Client: The surface this nanobody covers is mostly helical, with loops at its edges, and belongs to TusB, a sulfurtransferase complex subunit from Moritella.

The target sequence is: MLHIIKSSPFSKNTFIDSLAYLNDGDAVIFIQDAVVITASQHKYAKILQDLTSQISIYTLSEDLKARGLKCILGKQVSYSEFVNLTTVHLQTQTWN

The starting nanobody is: EVQLVESGGGLVQPGGSLTLSCAASGSISGVLLMAWYRQAPGKKRELVAGIFSTGIIEYADSVKGRFTISRDNAKNSVYLQMNSLRAEDTAVYYCAVILTKGRLSTHWGQGTLVTVSS

Backbone model:
Amino acid sequence: MLHIIKSSPFSKNTFIDSLAYLNDGDAVIFIQDAVVITASQHKYAKILQDLTSQISIYTLSEDLKARGLKCILGKQVSYSEFVNLTTVHLQTQTWN
Amino acid sequence: EVQLVESGGGLVQPGGSLTLSCAASGSISGVLLMAWYRQAPGKKRELVAGIFSTGIIEYADSVKGRFTISRDNAKNSVYLQMNSLRAEDTAVYYCAVILTKGRLSTHWGQGTLVTVSS
């Protein structure tokens, strides 16, 4: 399953809420304000690093660039690569 | 095999207090998060409070200042102290444990009903 997370963990608990619903082999993509979680050393960085062995973590390059951020954790993907991710996973779940 | 046993739910008046308890047993290794979720009628299950393995504690905005999560690692137990209860806190409360060793897995309790009513 592809989990699409739109809200910053510093303003909403949507990423934290999603953790209980992750399974091995799932992918997570951070888009919009959520890209901040992949762009800095913050209190969740260790948790994300521990998860990378069990799930794929992506962050949207266009949303990072729009916010002047650089990815330091997870894999940057373009919008076209994001569209591909939505086609290769059987199901998607959006977290606003 | 992991088993979660919840207790402490019940009927309470607005402004009252309850303590929920969750005891985890079985093969508990690689705890990422111990948490309380709740589900009100007609709503999705939502996070109330969680303690990460890193020691980070998070609360839903609606319960900050009123609820306190704590854990006892020796007993593999997590607690939720609920103070200043309101009608909108009425829900089934679920304990959850997220494990990462071997495979990512989430284990849920059966739920305990909390009713806040006059």

How should I read the comparisons?

Consultant: All structures and binding effects here are computed, with no experimental measurement behind them. Each design is built from and compared with the best so far, the working design. Numbering is sequential along each chain, without an antibody scheme.

Client: The first design changes binder tyrosine 59 to glutamine in CDR2 and isoleucine 98 to tyrosine in CDR3. Tyr59 has a backbone hydrogen bond to target Asn13, and Ile98 rests on target Leu19 and Ala20. Gain, loss or no change?

Consultant: A predicted loss. Tyr98 keeps the same partners, but Gln59 only grazes Asn13, and other binder residues lose contact with target Ala20 and Leu51. The larger ring at 98 may crowd the interface, though either substitution could be responsible.

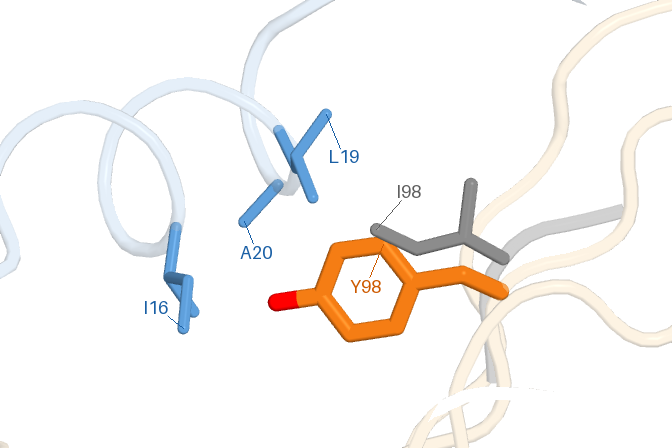
Isoleucine 98 to tyrosine beside target Ile16, Leu19 and Ala20, with the old side chain gray, the new one orange and target residues blue. Here and below, any dashes link polar atoms that lie close in one sampled model; the description keeps to bonds found in a majority of the models.

Client: Next come isoleucine 56 to valine in CDR2 and leucine 104 to arginine in CDR3. Ile56 touches target Lys43, while Leu104 lies among target Leu22, Asn23, Leu51 and Gln54, with a backbone hydrogen bond to Asp24. How does binding change?

Consultant: The pair is predicted to erode it. Val56 still meets Lys43, but Arg104 retains only a faint contact with Asp24. A charged side chain probably suits that partly nonpolar site poorly, although its effect isn't isolated.

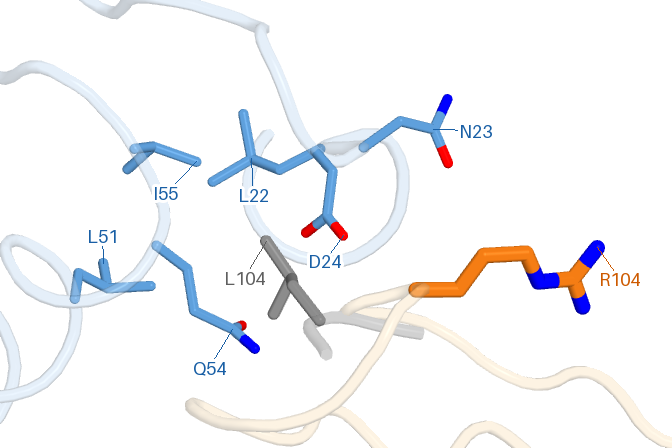
Leucine 104 to arginine, with target Leu22, Asp24, Leu51 and Gln54.

Client: What is the impact of leucine 32 to proline in CDR1, with isoleucine 98 to phenylalanine? Leu32 covers target Ile47 and Leu51, and Ile98 covers target Leu19 and Ala20.

Consultant: Predicted binding strength decreases sharply, and no reliable bound arrangement emerges. Proline may distort the loop, or phenylalanine may be too bulky.

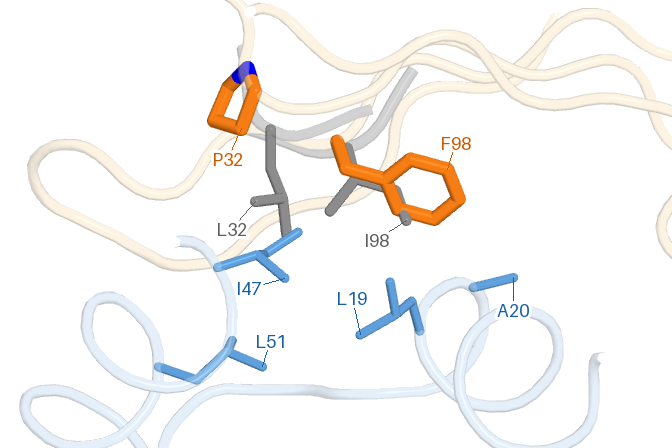
Isoleucine 98 to phenylalanine and leucine 32 to proline, with target Leu19, Ala20, Ile47 and Leu51.

Client: Take phenylalanine 52 to leucine in CDR2 and threonine 100 to isoleucine in CDR3. Phe52 contacts target Ile16, Leu19 and Ile47, and Thr100 has a backbone hydrogen bond to target Gln54. Is this variant worse at binding?

Consultant: No, it is predicted to be better, and becomes the working design. Leu52 sits against target Ile16, Tyr44 and Ile47, while binder Leu33 picks up Leu19. Ile100 trades the hydrogen bond for packing against target Leu51 and Gln54. Improved nonpolar fit is plausible, but the credit can't be divided.

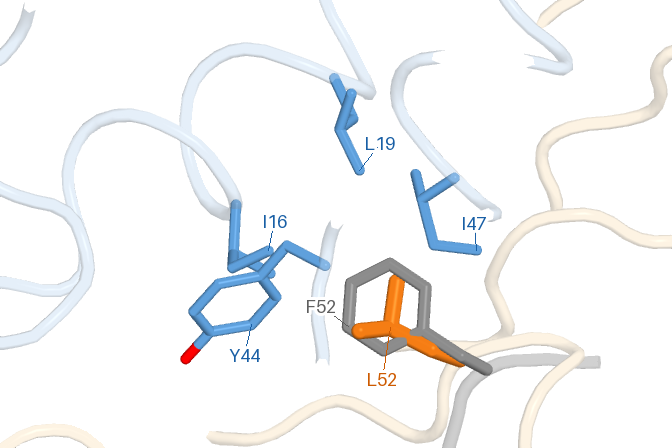
Phenylalanine 52 to leucine among target Ile16, Leu19, Tyr44 and Ile47.

Client: Now leucine 52 to lysine and threonine 54 to tryptophan, both in CDR2. Leu52 has the partners you just named, and Thr54 touches target Lys46 and Ile47. Gain, loss or no change?

Consultant: A large predicted loss, leaving the binder's placement uncertain. Burying lysine's charge among hydrophobic residues is probably costly, and tryptophan may not fit.

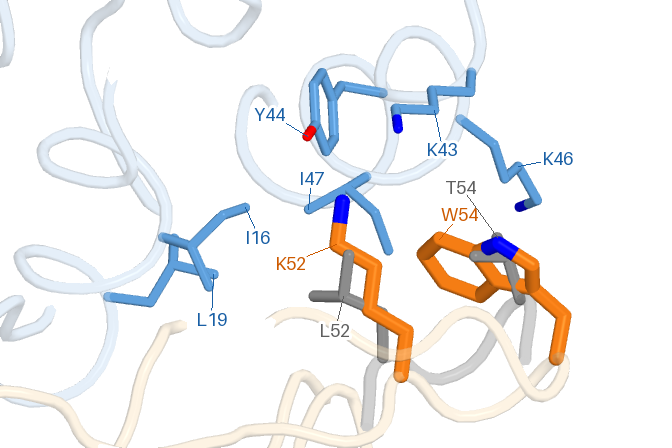
Threonine 54 to tryptophan and leucine 52 to lysine, overlaid on the earlier design's pose near target Ile16, Tyr44, Lys46 and Ile47.

Client: How does serine 105 to asparagine change binding? This CDR3 serine has no lasting contact with the target.

Consultant: It leaves predicted binding about as it is, and isn't kept. Asn105 doesn't settle against the target either, which probably explains the indifference.

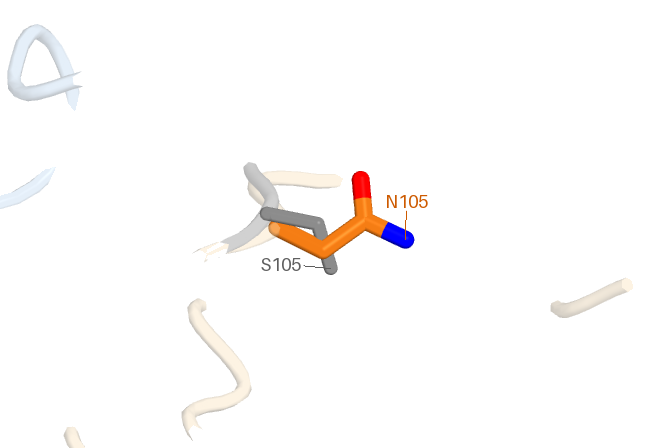
Serine 105 to asparagine, with no target residue near enough to draw.

Client: In CDR3, what is the impact of arginine 103 to aspartate with threonine 106 to tyrosine? Arg103 brushes target Asp24 and Gln54, while Thr106 touches target Ala20 and hydrogen-bonds to its backbone.

Consultant: Computed binding strength falls steeply. Asp103 lies against the similarly charged Asp24. Tyr106 bonds instead to the backbone of target Leu19 and Leu22, and binder framework residue Tyr37 loses its Ala20 contact and its bond to the target's Asp17 backbone. Repulsion and bulk may both contribute.

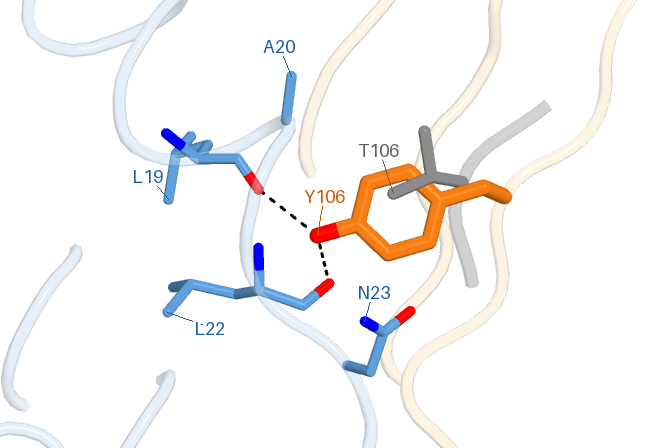
Threonine 106 to tyrosine near target Leu19, Ala20, Leu22 and Asn23.

Client: Consider isoleucine 56 to tryptophan, where Ile56 leans on target Lys43. Does it bind worse than the working design?

Consultant: Yes, it is predicted to be worse. Trp56 still reaches Lys43, but neighboring binder residues Thr54 and Glu58 lose packing with target Ile47 and Tyr44, respectively. Despite contacts gained elsewhere, the big ring seems to disturb CDR2.

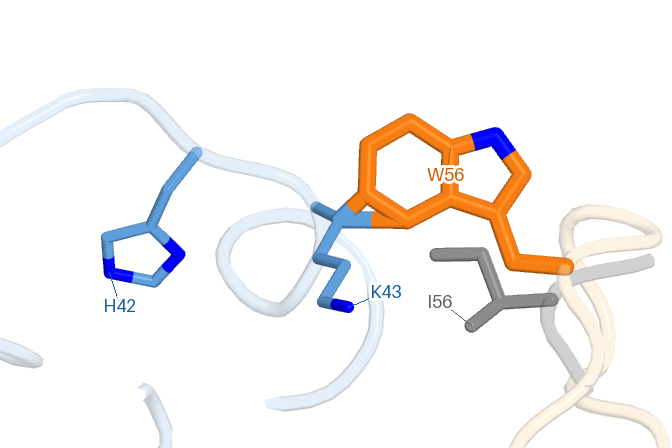
Isoleucine 56 to tryptophan beside target His42 and Lys43.

Client: Isoleucine 100 to glutamate replaces a side chain lying against target Leu51 and Gln54. Gain, loss or no change?

Consultant: A computed loss. Glu100 makes a backbone hydrogen bond to Gln54, but gives up the packing and brings negative charge near target Asp50. Both effects probably count against it.

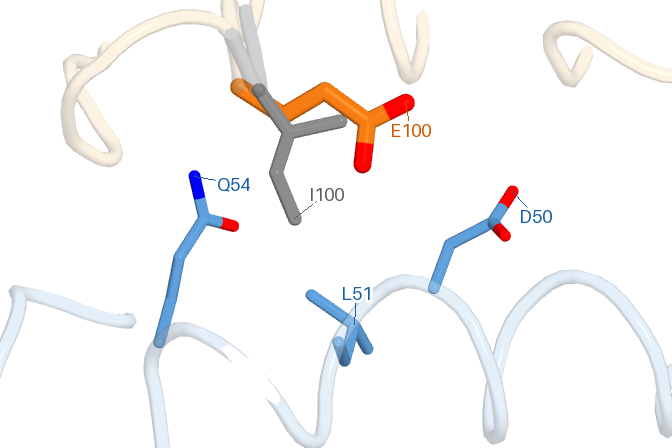
Isoleucine 100 to glutamate, with target Asp50, Leu51 and Gln54.

Client: What does isoleucine 98 to valine do to binding? In the working design, Ile98 touches target Ala20.

Consultant: It boosts predicted binding and is carried forward. Val98 keeps Ala20, and binder Leu32 regains target Leu51. Trimming the side chain by one carbon may let the surrounding surfaces settle closer.

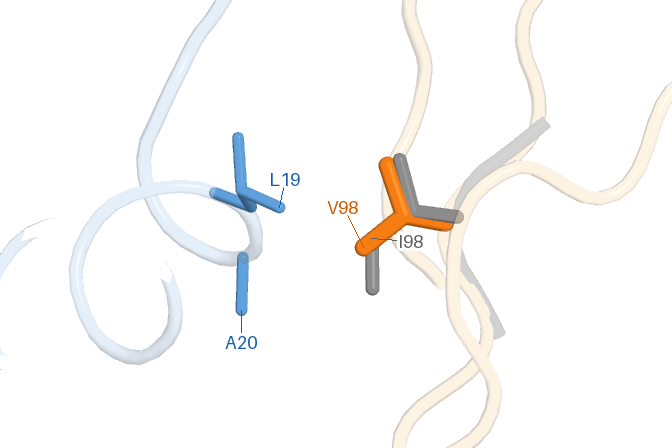
Isoleucine 98 to valine facing target Leu19 and Ala20.

Client: And the impact of valine 98 to histidine, at that same contact with target Ala20?

Consultant: Modelled binding strength decreases greatly. His98 still touches Ala20, but binder Leu32 loses target Leu51, and binder Tyr37 loses target Tyr21 and its bond to the Asp17 backbone. A polar ring may wedge this close approach open, consistent with the earlier designs bearing rings here.

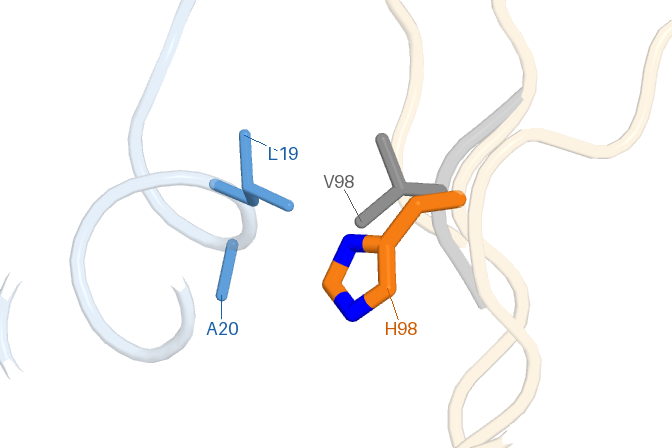
Valine 98 to histidine facing target Leu19 and Ala20.

Client: Another design pairs leucine 32 to aspartate with leucine 104 to isoleucine. Leu32 meets target Ile47 and Leu51, and Leu104 meets target Leu22, Asn23, Asp24, Leu51 and Gln54. Is it worse?

Consultant: Yes, binding is expected to be worse. Asp32 abandons the hydrophobic contacts and sits near the target's negative Asp50. Ile104 keeps most partners, exchanging Leu51 for target Ile55. Aspartate looks the likelier cause, though the pairing leaves that open.

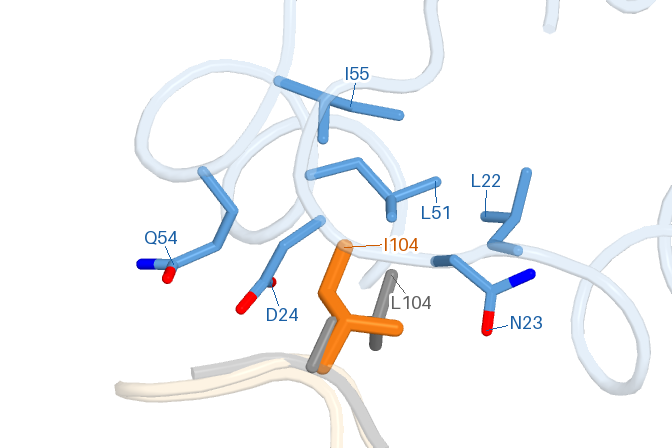
Leucine 104 to isoleucine among target Leu22, Asn23, Leu51, Gln54 and Ile55.

Client: Arginine 103 to asparagine alters a residue that only skims target Asp24 and Gln54. Gain, loss or no change?

Consultant: Essentially no predicted change, so arginine stays. Asn103 skims the same residues, suggesting that the positive charge contributes little.

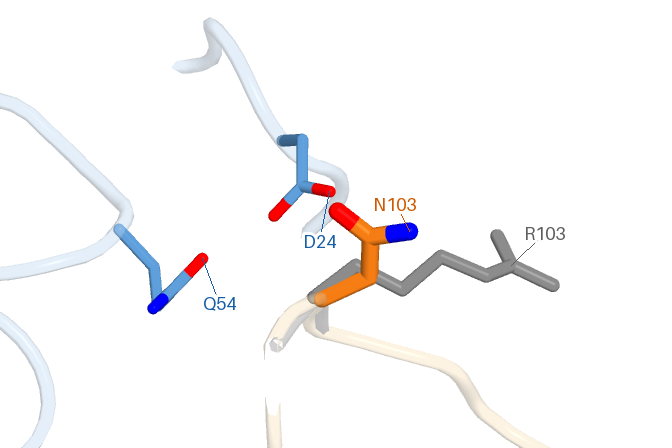
Arginine 103 to asparagine near target Asp24 and Gln54.

Client: How does threonine 106 to valine affect binding? Thr106 rests on target Ala20 and bonds to its backbone.

Consultant: It leaves computed binding much the same, and threonine stays. Val106 loses the hydrogen bond but keeps the packing, so their shared compact shape may matter more than the hydroxyl.

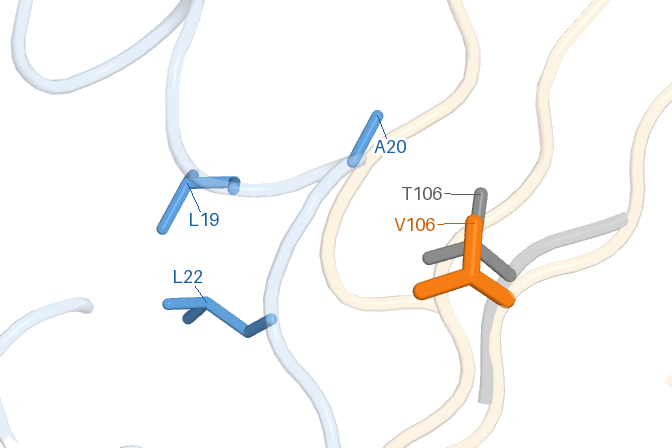
Threonine 106 to valine beside target Leu19, Ala20 and Leu22.

Client: What is the impact of glutamate 58 to histidine in CDR2, with serine 105 to asparagine? Glu58 forms a salt bridge with target Lys43, and both touches and hydrogen-bonds to target Tyr44. Ser105 has no stable target partner.

Consultant: Predicted binding strength increases, and both substitutions join the working design. His58 gives up the salt bridge but nestles against target Pro9, Ile16 and Tyr44, hydrogen-bonding to Asn13 and Tyr44. Asn105 stays uninvolved and was neutral alone earlier, so histidine's combination of packing and hydrogen bonding probably supplies the gain.

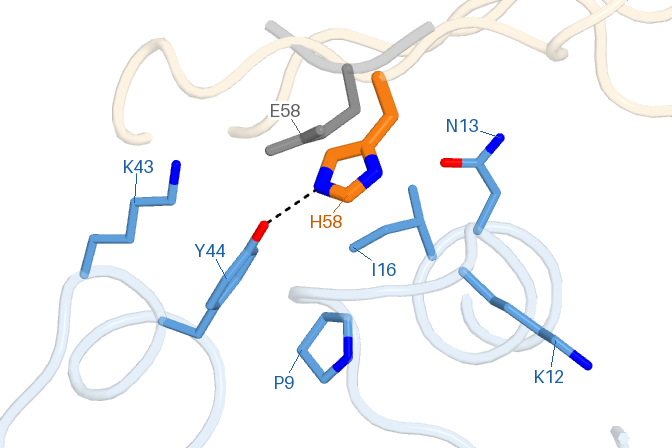
Glutamate 58 to histidine among target Pro9, Asn13, Ile16, Lys43 and Tyr44.

Client: Take valine 98 to isoleucine with leucine 104 to tyrosine. Val98 now touches target Leu19 and Ala20, while Leu104 touches target Leu22 and has its backbone bond to Asp24. Is this variant worse?

Consultant: No, it is predicted to be roughly equivalent, and isn't adopted. Ile98 loses Leu19. Tyr104 keeps leucine's contacts, adds target Asn23, Leu51, Gln54 and Ile55, and bonds to the Leu19 backbone. Those additions may offset the return to isoleucine, which was less favored earlier.

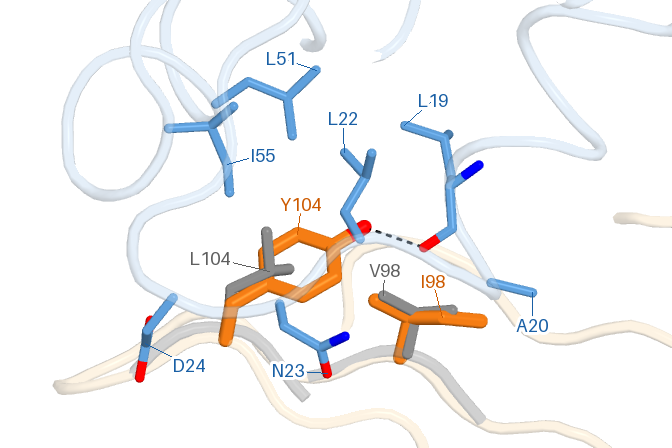
Leucine 104 to tyrosine and valine 98 to isoleucine, with target Leu19, Ala20, Leu22, Leu51 and Ile55.

Client: Then there is leucine 52 to glycine, with glycine 102 to glutamine in CDR3. Leu52 contacts target Ile16, Tyr44 and Ile47, and Gly102 hardly reaches target Gln54. Gain, loss or no change?

Consultant: A large predicted loss, with no trustworthy complex to inspect. Removing leucine probably leaves a gap over the hydrophobic patch, while replacing Gly102 could strain CDR3.

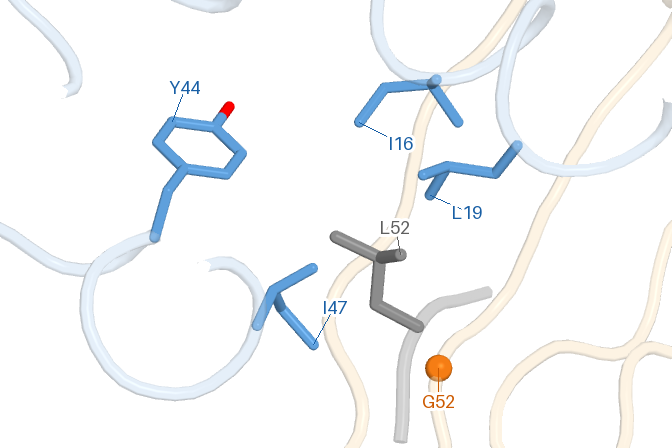
Leucine 52 to glycine, overlaid on the earlier design's pose near target Ile16, Leu19, Tyr44 and Ile47.

Client: Which design comes out best overall?

Consultant: The one combining phenylalanine 52 to leucine, glutamate 58 to histidine, isoleucine 98 to valine, threonine 100 to isoleucine and serine 105 to asparagine. It is predicted to bind far better than the start, with a confidently modelled interface.

Its sequence is: EVQLVESGGGLVQPGGSLTLSCAASGSISGVLLMAWYRQAPGKKRELVAGILSTGIIHYADSVKGRFTISRDNAKNSVYLQMNSLRAEDTAVYYCAVVLIKGRLNTHWGQGTLVTVSS

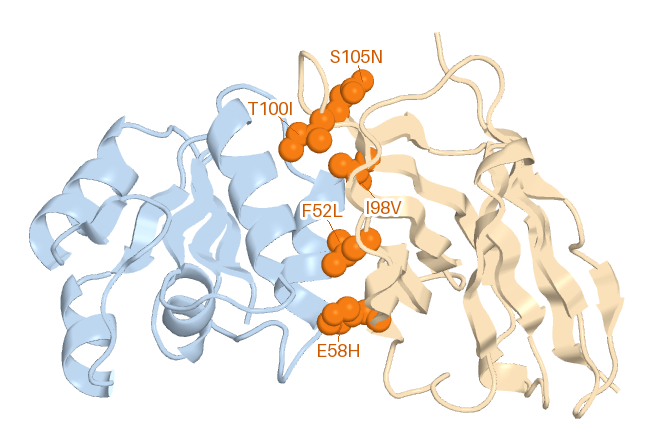
The final complex, with the target pale blue, the binder pale orange and side chains that differ from the start as orange spheres.

Client: What does this target want from a binder?

Consultant: The predictions favor medium-sized aliphatic side chains, binder Leu32, Leu52 and Ile100, across the hydrophobic patch of target Ile16, Leu19, Tyr44, Ile47 and Leu51. Opposite target Ala20, they favor compact residues: valine at binder position 98, and threonine or valine at 106. Histidine suits position 58, where it can both pack and hydrogen-bond. Binder Leu104 holds the target loop around Leu22, while framework Tyr37 and Trp108, never varied, cover target Ala20 and Tyr21. Positions 103 and 105 tolerate asparagine.

The predictions discourage rings at binder position 98, tryptophan at 56 and glutamate at 100. With less certainty, because the substitutions came in pairs, they also discourage lysine or glycine at 52, arginine at 104, and acidic residues at 32 and 103, which face the target's own Asp50 and Asp24.